# Recognition of a Chitinophaga thioredoxin domain-containing protein by a nanobody

Target sequence: MRLHTVLLGCGLLLSSVTMAQSVKGQLKGKIEMKQLTSDSAFAWFYTGVNRYDANTNMVNYIKTNKDKIQLVALVNTTDDASKKLLPAFYKVMILASVPEESIHLYGADNSGNTGNAVADGYKVKRVPVILVMRDGKEEGRISGSPKQTVEDDLAQIIMKMNNKKD

Starting nanobody sequence: QVQLAESGGGLVQPGGSLRLSCSASGGFLFAFDMGWYRQAPGKQRELVASIGGLLDDSTNYADSVKGRFTISRDNVEKRVYLEMNNLKPEDTAVYYCNAKFGDDDYWGQGTQVTVSS

Predicted complex (target, then binder):
């Protein structure tokens, strides 16, 4: 039917869990930033943000284009690949001044289940993944690890997006 | 774009106390170095207190306020506080909230603190 459908059932049943549930340091569902910054189980996140050195030129390119895109990240917070990718991604987002509301973060369990209908709509087979979205359409993704760096890969996706139509 | 709004200023007698609050929106507050600056009439803006970002929690205070003022932050509620005790007339100034990350530098509108008998 439609990729952008976010309502299910009768439309009166939207009162759902709005924050990810945490079991043994694994966040499942929609992750809010306060969950990553207020619990020492997630120290790897802010330590990783602090350590990551982002390429300034690529960050600046993302910054100039930040209002054209939405970012969706699906991760497993106990997974080494996710623990590497997510802090690097957020360092780049912070430096590029991407609005927090433009970034949608979801956690999956070891079976890949998010327990969240919106996240399931992206049809992601394996995490971690970062999707670059424009007007509800996926323009590109980083799966597992970037080919170059997070900022290089994102910049390349955005350049390709910009070259499709003028 | 981070937006900052200060509150809690006012008129107080010498020896009194005030608590300034700064609310932040539009950004990732946990990442920013936060600070309070003040500017008295005819003087340059000066640092009063700062607290490090990325959960560094390191604080720095101007010598004139050490032991009397305390900076703190609440990353969940996106607020920064300045507890001011044993206020003196020389603390009279407009107080500004500041947020810094990389080359980005954001300021609030300021709140007046007046210490007078």
């Amino acid at each position: 039917m439609r990729l952008h459908t976010v309502l299910l059932g009768c439309g009166l049943l939207l009162s759902s869990v709005t924050m990810a549930q945490s079991v043994k340091g694994q966040l499942k569902g929609k992750i809010e930033m306060k969950q990553l910054t207020s619990d020492s189980a997630f120290a790897w996140f802010y330590t990783g943000v602090n350590r990551y050195d982002a390429n300034t030129n690529m960050v600046n390119y993302i910054k100039t284009n930040k209002d054209k895109i939405q970012l969706v990240a699906l991760v497993n917070t106990t997974d080494d690949a996710s623990k590497k990718l997510l802090p690097a991604f957020y360092k780049v987002m912070i430096l590029a001044s991407v609005p927090e509301e433009s970034i949608h973060l979801y956690g999956a369990d070891n079976s890949g289940n998010t327990g969240n209908a919106v996240a399931d709509g992206y049809k992601v087979k394996r995490v971690p993944v970062i999707l670059v979205m424009r007007d509800g359409k996926e323009e590109g993704r980083i799966s597992g690890s970037p080919k170059q760096t997070v900022e290089d890969d994102l910049a390349q996706i955005i350049m390709k997006m910009n070259n499709k139509k003028d | 774009q981070v937006q900052l709004a200060e509150s809690g200023g006012g008129l107080v007698q010498p020896g009194g106390s005030l608590r300034l609050s700064c609310s932040a929106s539009g950004g990732f507050l946990f990442a920013f170095d936060m600070g309070w600056y003040r500017q008295a009439p005819g003087k340059q803006r000066e640092l009063v207190a700062s607290i490090g970002g990325l959960l560094d929690d390191s604080t720095n205070y101007a010598d004139s306020v050490k032991g009397r003022f305390t900076i703190s932050r609440d990353n969940v509620e996106k607020r920064v506080y300045l507890e001011m005790n044993n206020l003196k007339p020389e603390d009279t100034a407009v107080y500004y909230c500041n947020a810094k990350f990389g080359d980005d530098d954001y300021w609030g509108q300021g709140t007046q603190v007046t210490v007078s008998s």

The site on the target, a thioredoxin domain-containing protein from Chitinophaga, is mostly helical. The nanobody's first binding loop, CDR1, lies against a largely hydrophobic surface that includes target Met33, Phe45, Tyr90, Ile94 and the strand residue Ile103. CDR2 meets target Tyr46, Val49 and Asn50, while CDR3 covers target Lys91, Ile94 and Leu95.

All structures here are computed, and each effect on binding is a model's judgement of the interface rather than a measurement. Residues are numbered sequentially along each chain, without an antibody numbering scheme. Every change is in the nanobody, and each mutant is built from and compared with the incumbent, the best design so far.

## 1. Phenylalanine 30 to tyrosine and aspartate 104 to isoleucine

Phe30 in CDR1 rests on target Met33, Thr37 and Phe45. Asp104 in CDR3 forms a salt bridge with target Lys63 and a hydrogen bond to Ser97. The pair of changes is predicted to diminish binding and is dropped.

The mutant cannot be placed reliably on the target. Isoleucine can make neither polar bond, and tyrosine brings a hydroxyl to a mostly nonpolar patch, so either could be responsible.

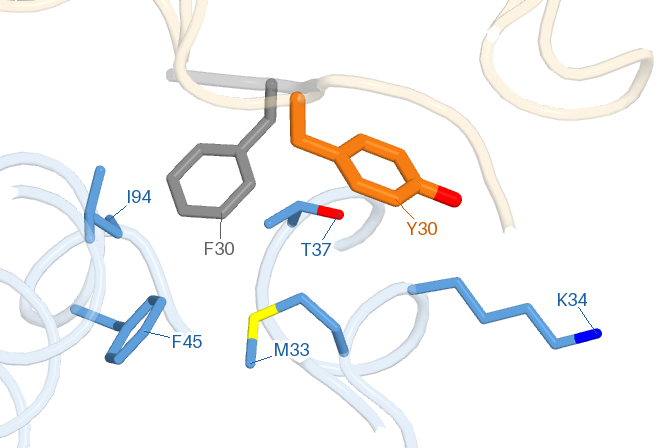
Phenylalanine 30 to tyrosine is overlaid on the earlier pose, with the old side chain gray, the new one orange and target residues, including Met33, Thr37 and Phe45, blue. Only one of the repeated predictions is pictured each time, with dashes for its possible hydrogen bonds; a bond that most other predictions lack is treated as absent in the text.

## 2. Leucine 54 to valine and phenylalanine 101 to serine

Leu54 in CDR2 touches target Val49 and Asn50, and Phe101 in CDR3 lies across target Lys91, Ile94 and Leu95. Predicted binding diminishes, and the incumbent stays.

No dependable binding geometry emerges. Both replacements are smaller, which suggests a loss of hydrophobic contact at one position or both.

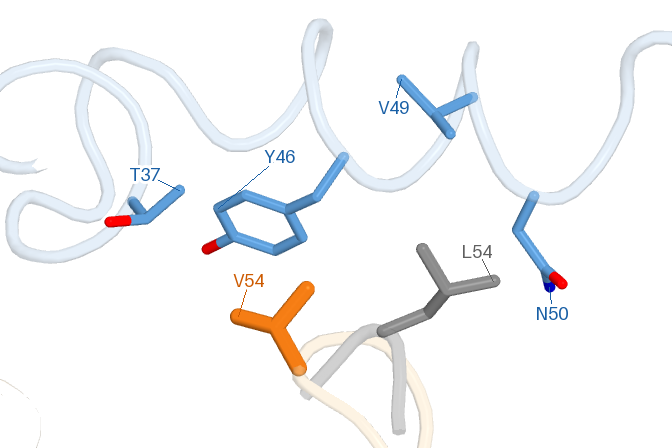
Leucine 54 to valine is overlaid on the earlier pose beside target Tyr46, Val49 and Asn50.

## 3. Phenylalanine 28 to leucine and leucine 55 to tyrosine

Phe28 in CDR1 nestles among target Tyr90, Ile94, Glu100 and Ile103, while Leu55 in CDR2 meets target Tyr46. This mutant is predicted to diminish binding and is set aside.

Its placement is uncertain. Leucine may fill the space of a flat ring poorly, or tyrosine may be awkward at position 55.

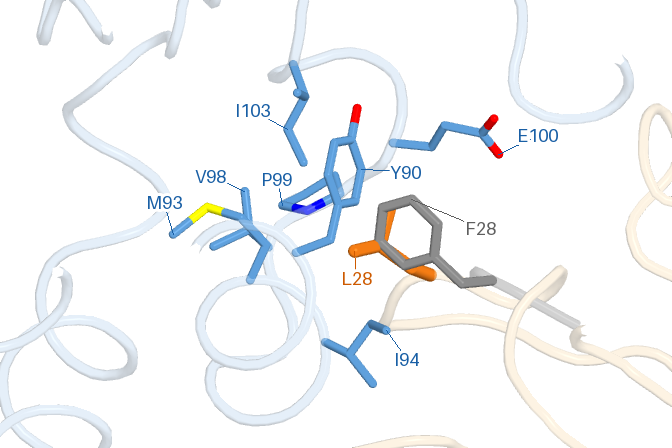
Phenylalanine 28 to leucine is shown among target Tyr90, Ile94, Glu100 and Ile103.

## 4. Phenylalanine 30 to tyrosine and leucine 54 to asparagine

Phe30 contacts target Met33, Thr37 and Phe45, and Leu54 contacts target Val49 and Asn50. Together the changes diminish computed binding, so neither is kept.

The modelled complex is too doubtful to supply contacts. Both changes add polar groups, which may give up water without finding a hydrogen-bond partner in return.

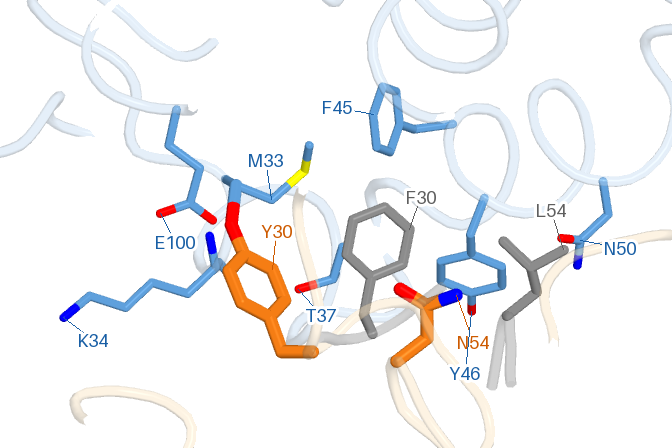
Phenylalanine 30 to tyrosine and leucine 54 to asparagine appear with target Met33, Thr37, Phe45 and Asn50.

## 5. Phenylalanine 28 to isoleucine and phenylalanine 30 to threonine

These CDR1 rings cover neighboring target patches, Phe28 around Tyr90 and Ile94, and Phe30 around Met33. Replacing both is predicted to diminish binding, and the rings remain.

The model finds no convincing arrangement. Smaller side chains that branch next to the backbone probably lack the reach of phenylalanine.

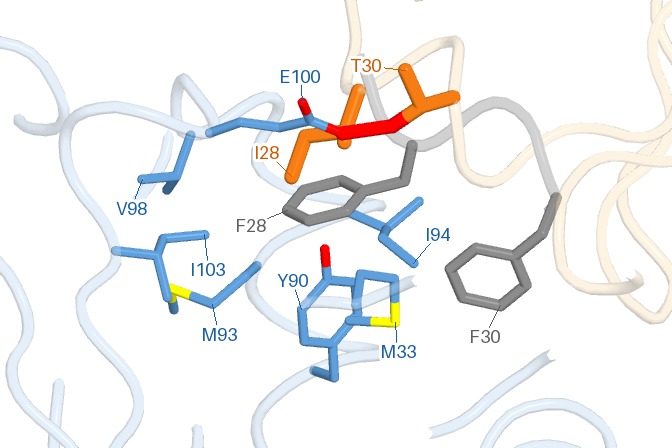
Phenylalanine 28 to isoleucine and phenylalanine 30 to threonine appear with target Met33, Tyr90 and Ile94.

## 6. Phenylalanine 28 to alanine and leucine 54 to arginine

Phe28 sits against target Tyr90, Ile94, Glu100 and Ile103, and Leu54 against target Val49 and Asn50. Binding is predicted to diminish, leaving the incumbent in place.

The new contacts are unresolved. Alanine would vacate the ring's space, and arginine would bring charge near a hydrophobic residue; both are plausible costs.

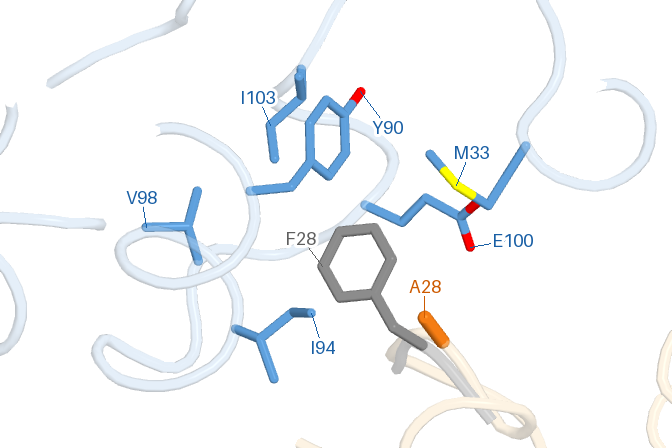
Phenylalanine 28 to alanine is overlaid on the earlier pose near target Tyr90, Ile94 and Ile103.

## 7. Phenylalanine 28 to asparagine

Here Phe28 changes alone, putting an amide in place of the ring that meets target Tyr90, Ile94, Glu100 and Ile103. The change is predicted to diminish binding and is discarded.

Although the mutant's orientation is unreliable, the loss can be assigned to position 28. A small polar group is probably a poor match for this largely nonpolar pocket.

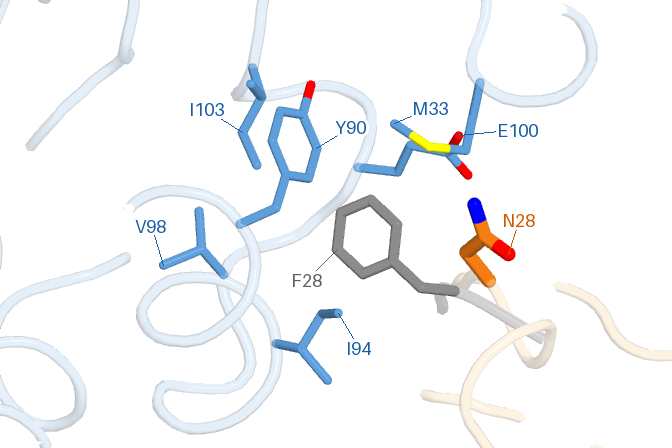
Phenylalanine 28 to asparagine is overlaid on the earlier pose near target Tyr90, Ile94 and Ile103.

## 8. Phenylalanine 28 to isoleucine and phenylalanine 30 to aspartate

Phe28 occupies the pocket beside target Tyr90, and Phe30 covers target Met33, Thr37 and Phe45. The prediction is diminished binding, so the incumbent holds.

No trustworthy complex results. Isoleucine preserves hydrophobicity but alters shape, while aspartate would probably be costly to bury against methionine and phenylalanine.

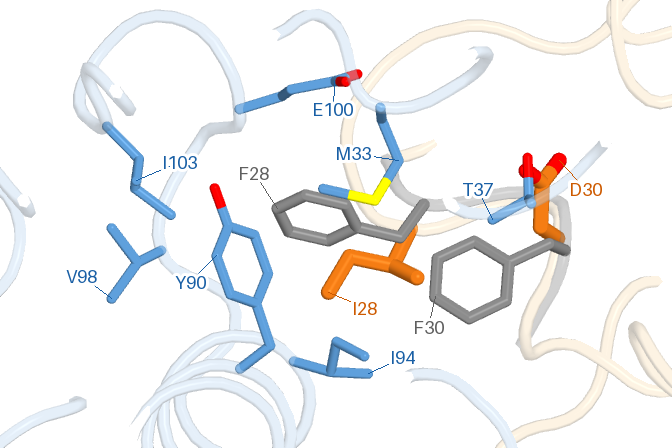
Phenylalanine 28 to isoleucine and phenylalanine 30 to aspartate are overlaid on the earlier pose near target Met33, Tyr90 and Ile94.

## 9. Phenylalanine 28 to aspartate and phenylalanine 30 to tryptophan

The target neighbors of Phe28 include Ile94 and Glu100, and those of Phe30 include Met33 and Phe45. This combination is predicted to diminish binding and is not retained.

How it would sit is unclear. Aspartate may be disfavored in a hydrophobic pocket bordered by glutamate, and the effect of the larger ring cannot be separated out.

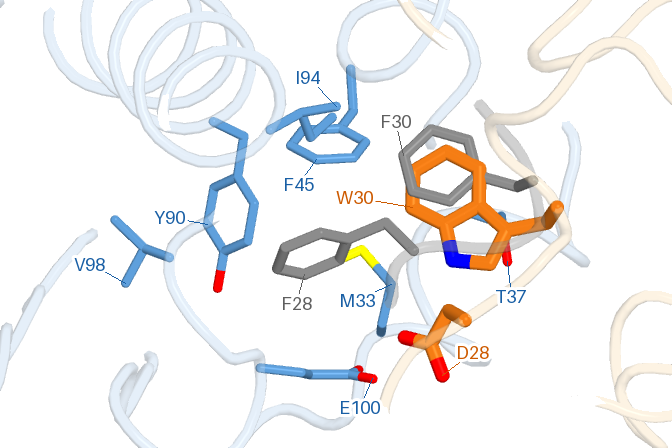
Phenylalanine 28 to aspartate and phenylalanine 30 to tryptophan are overlaid on the earlier pose near target Met33, Phe45, Tyr90 and Glu100.

## 10. Glycine 27 to aspartate

Gly27 in CDR1 only grazes target Glu100. Aspartate is predicted to boost binding, and this mutant becomes the incumbent.

Asp27 lies against target Pro99 and Glu100. Nanobody Leu54 gains contact with target Tyr46, while nanobody Ala31 loosens from target Ile94 and framework Lys78 loses its salt bridge to target Glu100. Added contact or a less flexible loop may outweigh the closeness of two negative charges.

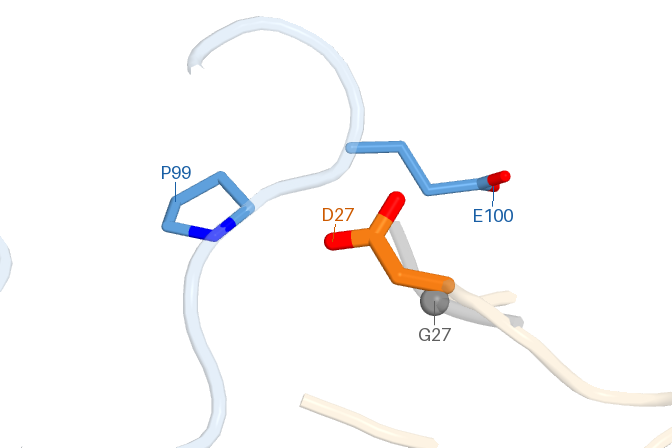
Glycine 27 to aspartate is shown beside target Pro99 and Glu100.

## 11. Phenylalanine 28 to valine and phenylalanine 30 to isoleucine

In the incumbent, Phe28 fills its pocket and makes a backbone hydrogen bond to target Glu100, while Phe30 touches target Met33 and Thr37. The changes are predicted to diminish binding sharply, and both are dropped.

The mutant has no well-defined placement. Since both replacements are nonpolar, size and shape seem to matter as well as hydrophobicity.

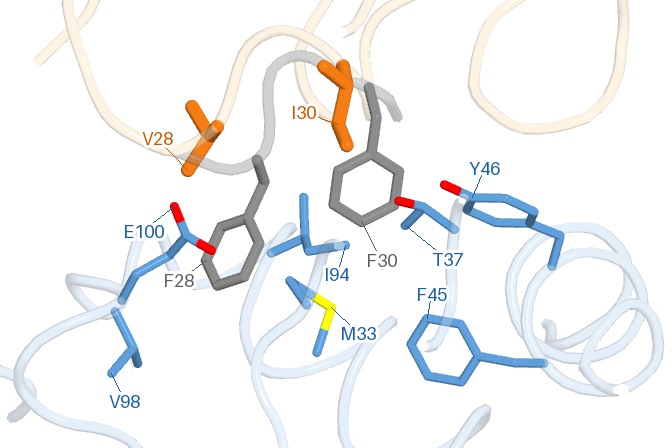
Phenylalanine 28 to valine and phenylalanine 30 to isoleucine are overlaid on the earlier pose near target Met33, Thr37, Ile94 and Glu100.

## 12. Phenylalanine 30 to valine and glycine 102 to aspartate

Phe30 leans on target Met33 and Thr37, and Gly102 in CDR3 just brushes target Leu95. Computed binding diminishes, and the incumbent stands.

Val30 scarcely reaches the ring's former partners, while Asp102 meets target Lys91 and Leu95. Nanobody Phe28, Leu54 and Phe101 pick up target Met33, Thr37 and Val49, respectively, and Leu54 leaves target Asn50. These adjustments may fail to compensate for the missing ring, though Asp102 could also carry a cost.

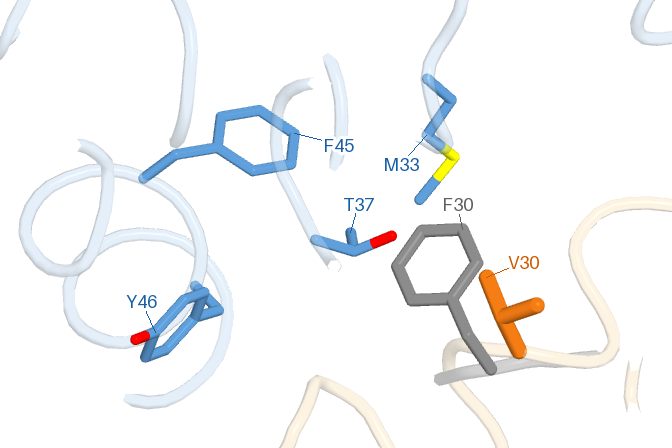
Phenylalanine 30 to valine is shown with target Met33, Thr37, Phe45 and Tyr46.

## 13. Phenylalanine 30 to leucine and alanine 31 to glycine

Phe30 contacts target Met33 and Thr37, whereas Ala31 has only glancing contact with target Ile94. Binding is predicted to diminish greatly, so neither change survives.

Without a credible bound structure, the cause is tentative. Leucine removes the flat aromatic face, and glycine may make CDR1 harder to hold in shape.

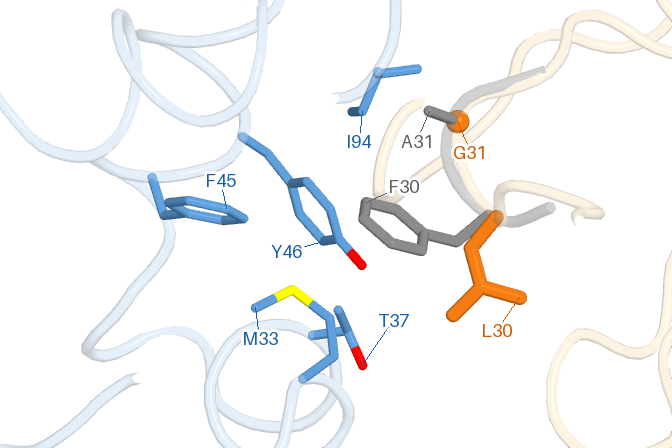
Phenylalanine 30 to leucine and alanine 31 to glycine are overlaid on the earlier pose near target Met33, Thr37 and Ile94.

## 14. Leucine 55 to lysine and aspartate 103 to tryptophan

Leu55 rests on target Thr37 and Tyr46, while Asp103 in CDR3 has no consistent target partner. The pair is predicted to boost binding greatly, and both changes pass into the incumbent.

Lys55 keeps leucine's contacts and adds target Ser38 and Asp39. Trp103 spreads over target Ala54, Thr56, Val59 and Leu95. Nanobody Phe101 gains target Val49, and nanobody Leu54 loses target Asn50. Tryptophan probably buries additional nonpolar surface, and lysine may suit the polar, acidic rim, but their contributions are not separated.

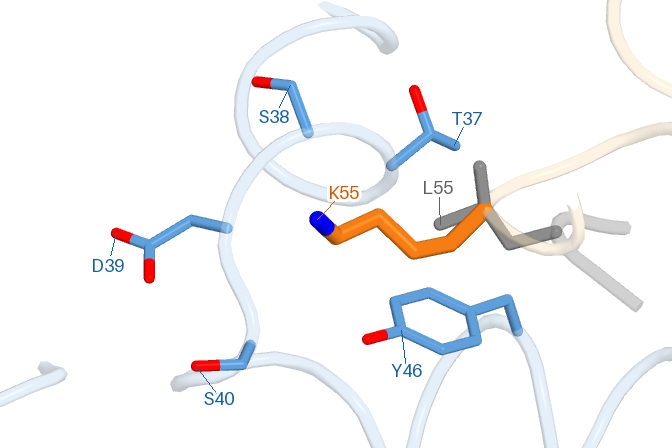
Leucine 55 to lysine is shown with target Thr37, Ser38, Asp39, Ser40 and Tyr46.

## 15. Phenylalanine 32 to tyrosine and leucine 54 to phenylalanine

Phe32 in CDR1 skims target Ile94, and Leu54 lies on target Tyr46 and Val49. A boost in binding is predicted, making this mutant the incumbent.

Tyr32 remains marginal, whereas Phe54 spans target Thr37, Tyr46, Val49 and Asn50. Nanobody Asp27 loses a hydrogen bond to the backbone of target Glu100. Broader coverage by Phe54 is a plausible explanation, although neither change is tested alone.

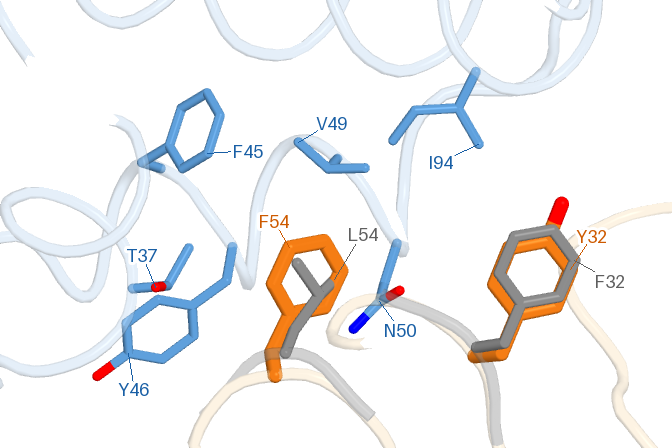
Leucine 54 to phenylalanine and phenylalanine 32 to tyrosine appear with target Thr37, Tyr46, Val49, Asn50 and Ile94.

## 16. Aspartate 27 to glycine

Asp27 touches target Pro99 and the like-charged Glu100. Restoring glycine is predicted to diminish binding sharply, so aspartate stays.

Gly27 hardly reaches target Glu100, and nanobody Phe28 loses its backbone hydrogen bond to that residue. Nanobody Lys78 regains its salt bridge, and nanobody Gln1 makes a backbone hydrogen bond to target Ser97, apparently without compensating. Together with mutant 10, this suggests that aspartate helps seat CDR1.

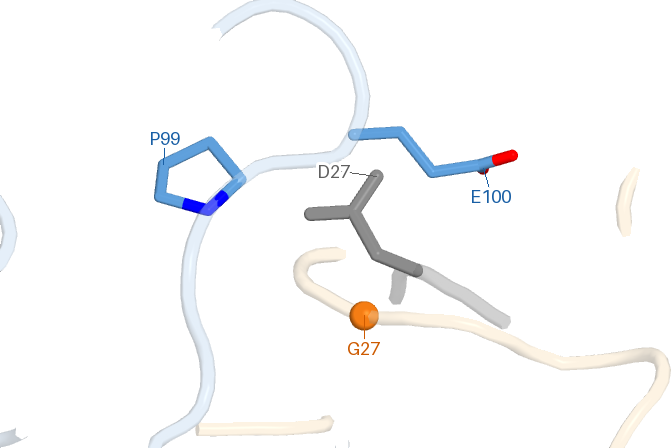
Aspartate 27 to glycine is shown beside target Pro99 and Glu100.

## 17. Aspartate 33 to threonine

Nanobody Asp33 in CDR1 makes no lasting contact with the target. Threonine leaves predicted binding essentially unchanged, and the incumbent is retained.

Thr33 likewise finds no regular partner, which probably explains why removing the charge matters little.

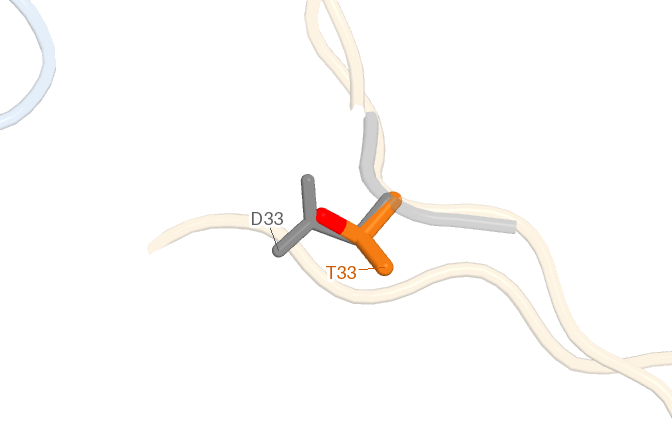
Aspartate 33 to threonine is shown with no target residue close enough to draw.

## 18. Lysine 55 to arginine and tryptophan 103 to serine

Lys55 runs along target Ser38, Asp39, Ser40 and Tyr46, and Trp103 covers target Ala54, Thr56, Val59 and Leu95. The mutant is predicted to diminish binding and is set aside.

Arg55 contacts target Thr37, Ser38, Asp39 and Tyr46, with hydrogen bonds to Tyr46 and the Ser38 backbone. Ser103 keeps only a faint contact with target Leu95. Losing the tryptophan surface is the likelier cause, though arginine's own effect is unknown.

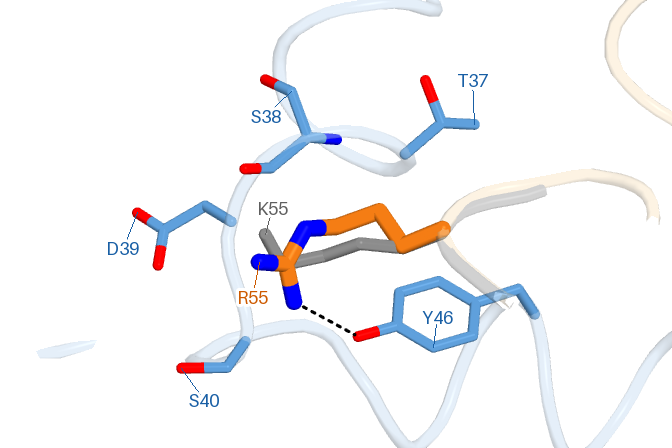
Lysine 55 to arginine is shown with target Thr37, Ser38, Asp39, Ser40 and Tyr46.

## The resulting design

The best design overall is mutant 15: QVQLAESGGGLVQPGGSLRLSCSASGDFLFAYDMGWYRQAPGKQRELVASIGGFKDDSTNYADSVKGRFTISRDNVEKRVYLEMNNLKPEDTAVYYCNAKFGWDDYWGQGTQVTVSS

It carries glycine 27 to aspartate, phenylalanine 32 to tyrosine, leucine 54 to phenylalanine, leucine 55 to lysine and aspartate 103 to tryptophan. Together these are predicted to boost binding greatly over the starting nanobody, and the interface is modelled with confidence.

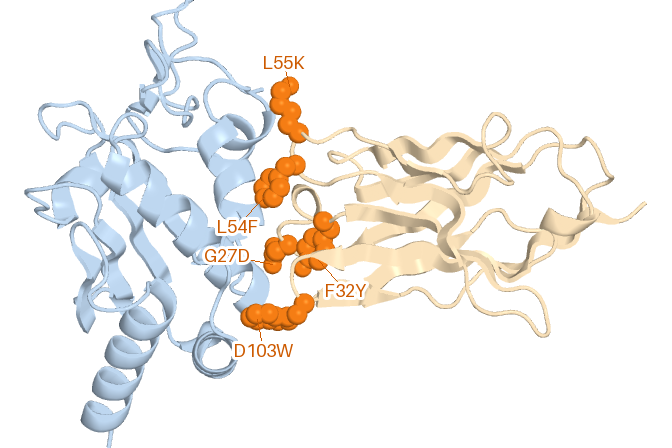
The whole final complex is shown with the target pale blue, the nanobody pale orange and the side chains that differ from the start as orange spheres.

## What this target wants from a binder

The predictions favor broad aromatic side chains on all three binding loops. In CDR1, Phe28 fills the pocket formed by target Tyr90, Ile94, Glu100 and Ile103, and Phe30 covers target Met33 and Thr37. In CDR2, Phe54 lies over target Tyr46 and Val49. In CDR3, Phe101 meets target Val49, Lys91, Ile94 and Leu95, and Trp103 extends to target Ala54, Thr56 and Val59. Of these rings, only Phe28 is tested alone; support for the others comes from paired changes and modelled contacts.

At the margins, the predictions favor aspartate over glycine at nanobody position 27, despite nearby target Glu100, and accommodate a long, positive lysine at position 55 beside target Asp39. Nanobody position 33 tolerates aspartate or threonine. They argue against making the interface rings smaller or more polar, and against assuming that an aliphatic side chain can stand in for either Phe28 or Phe30.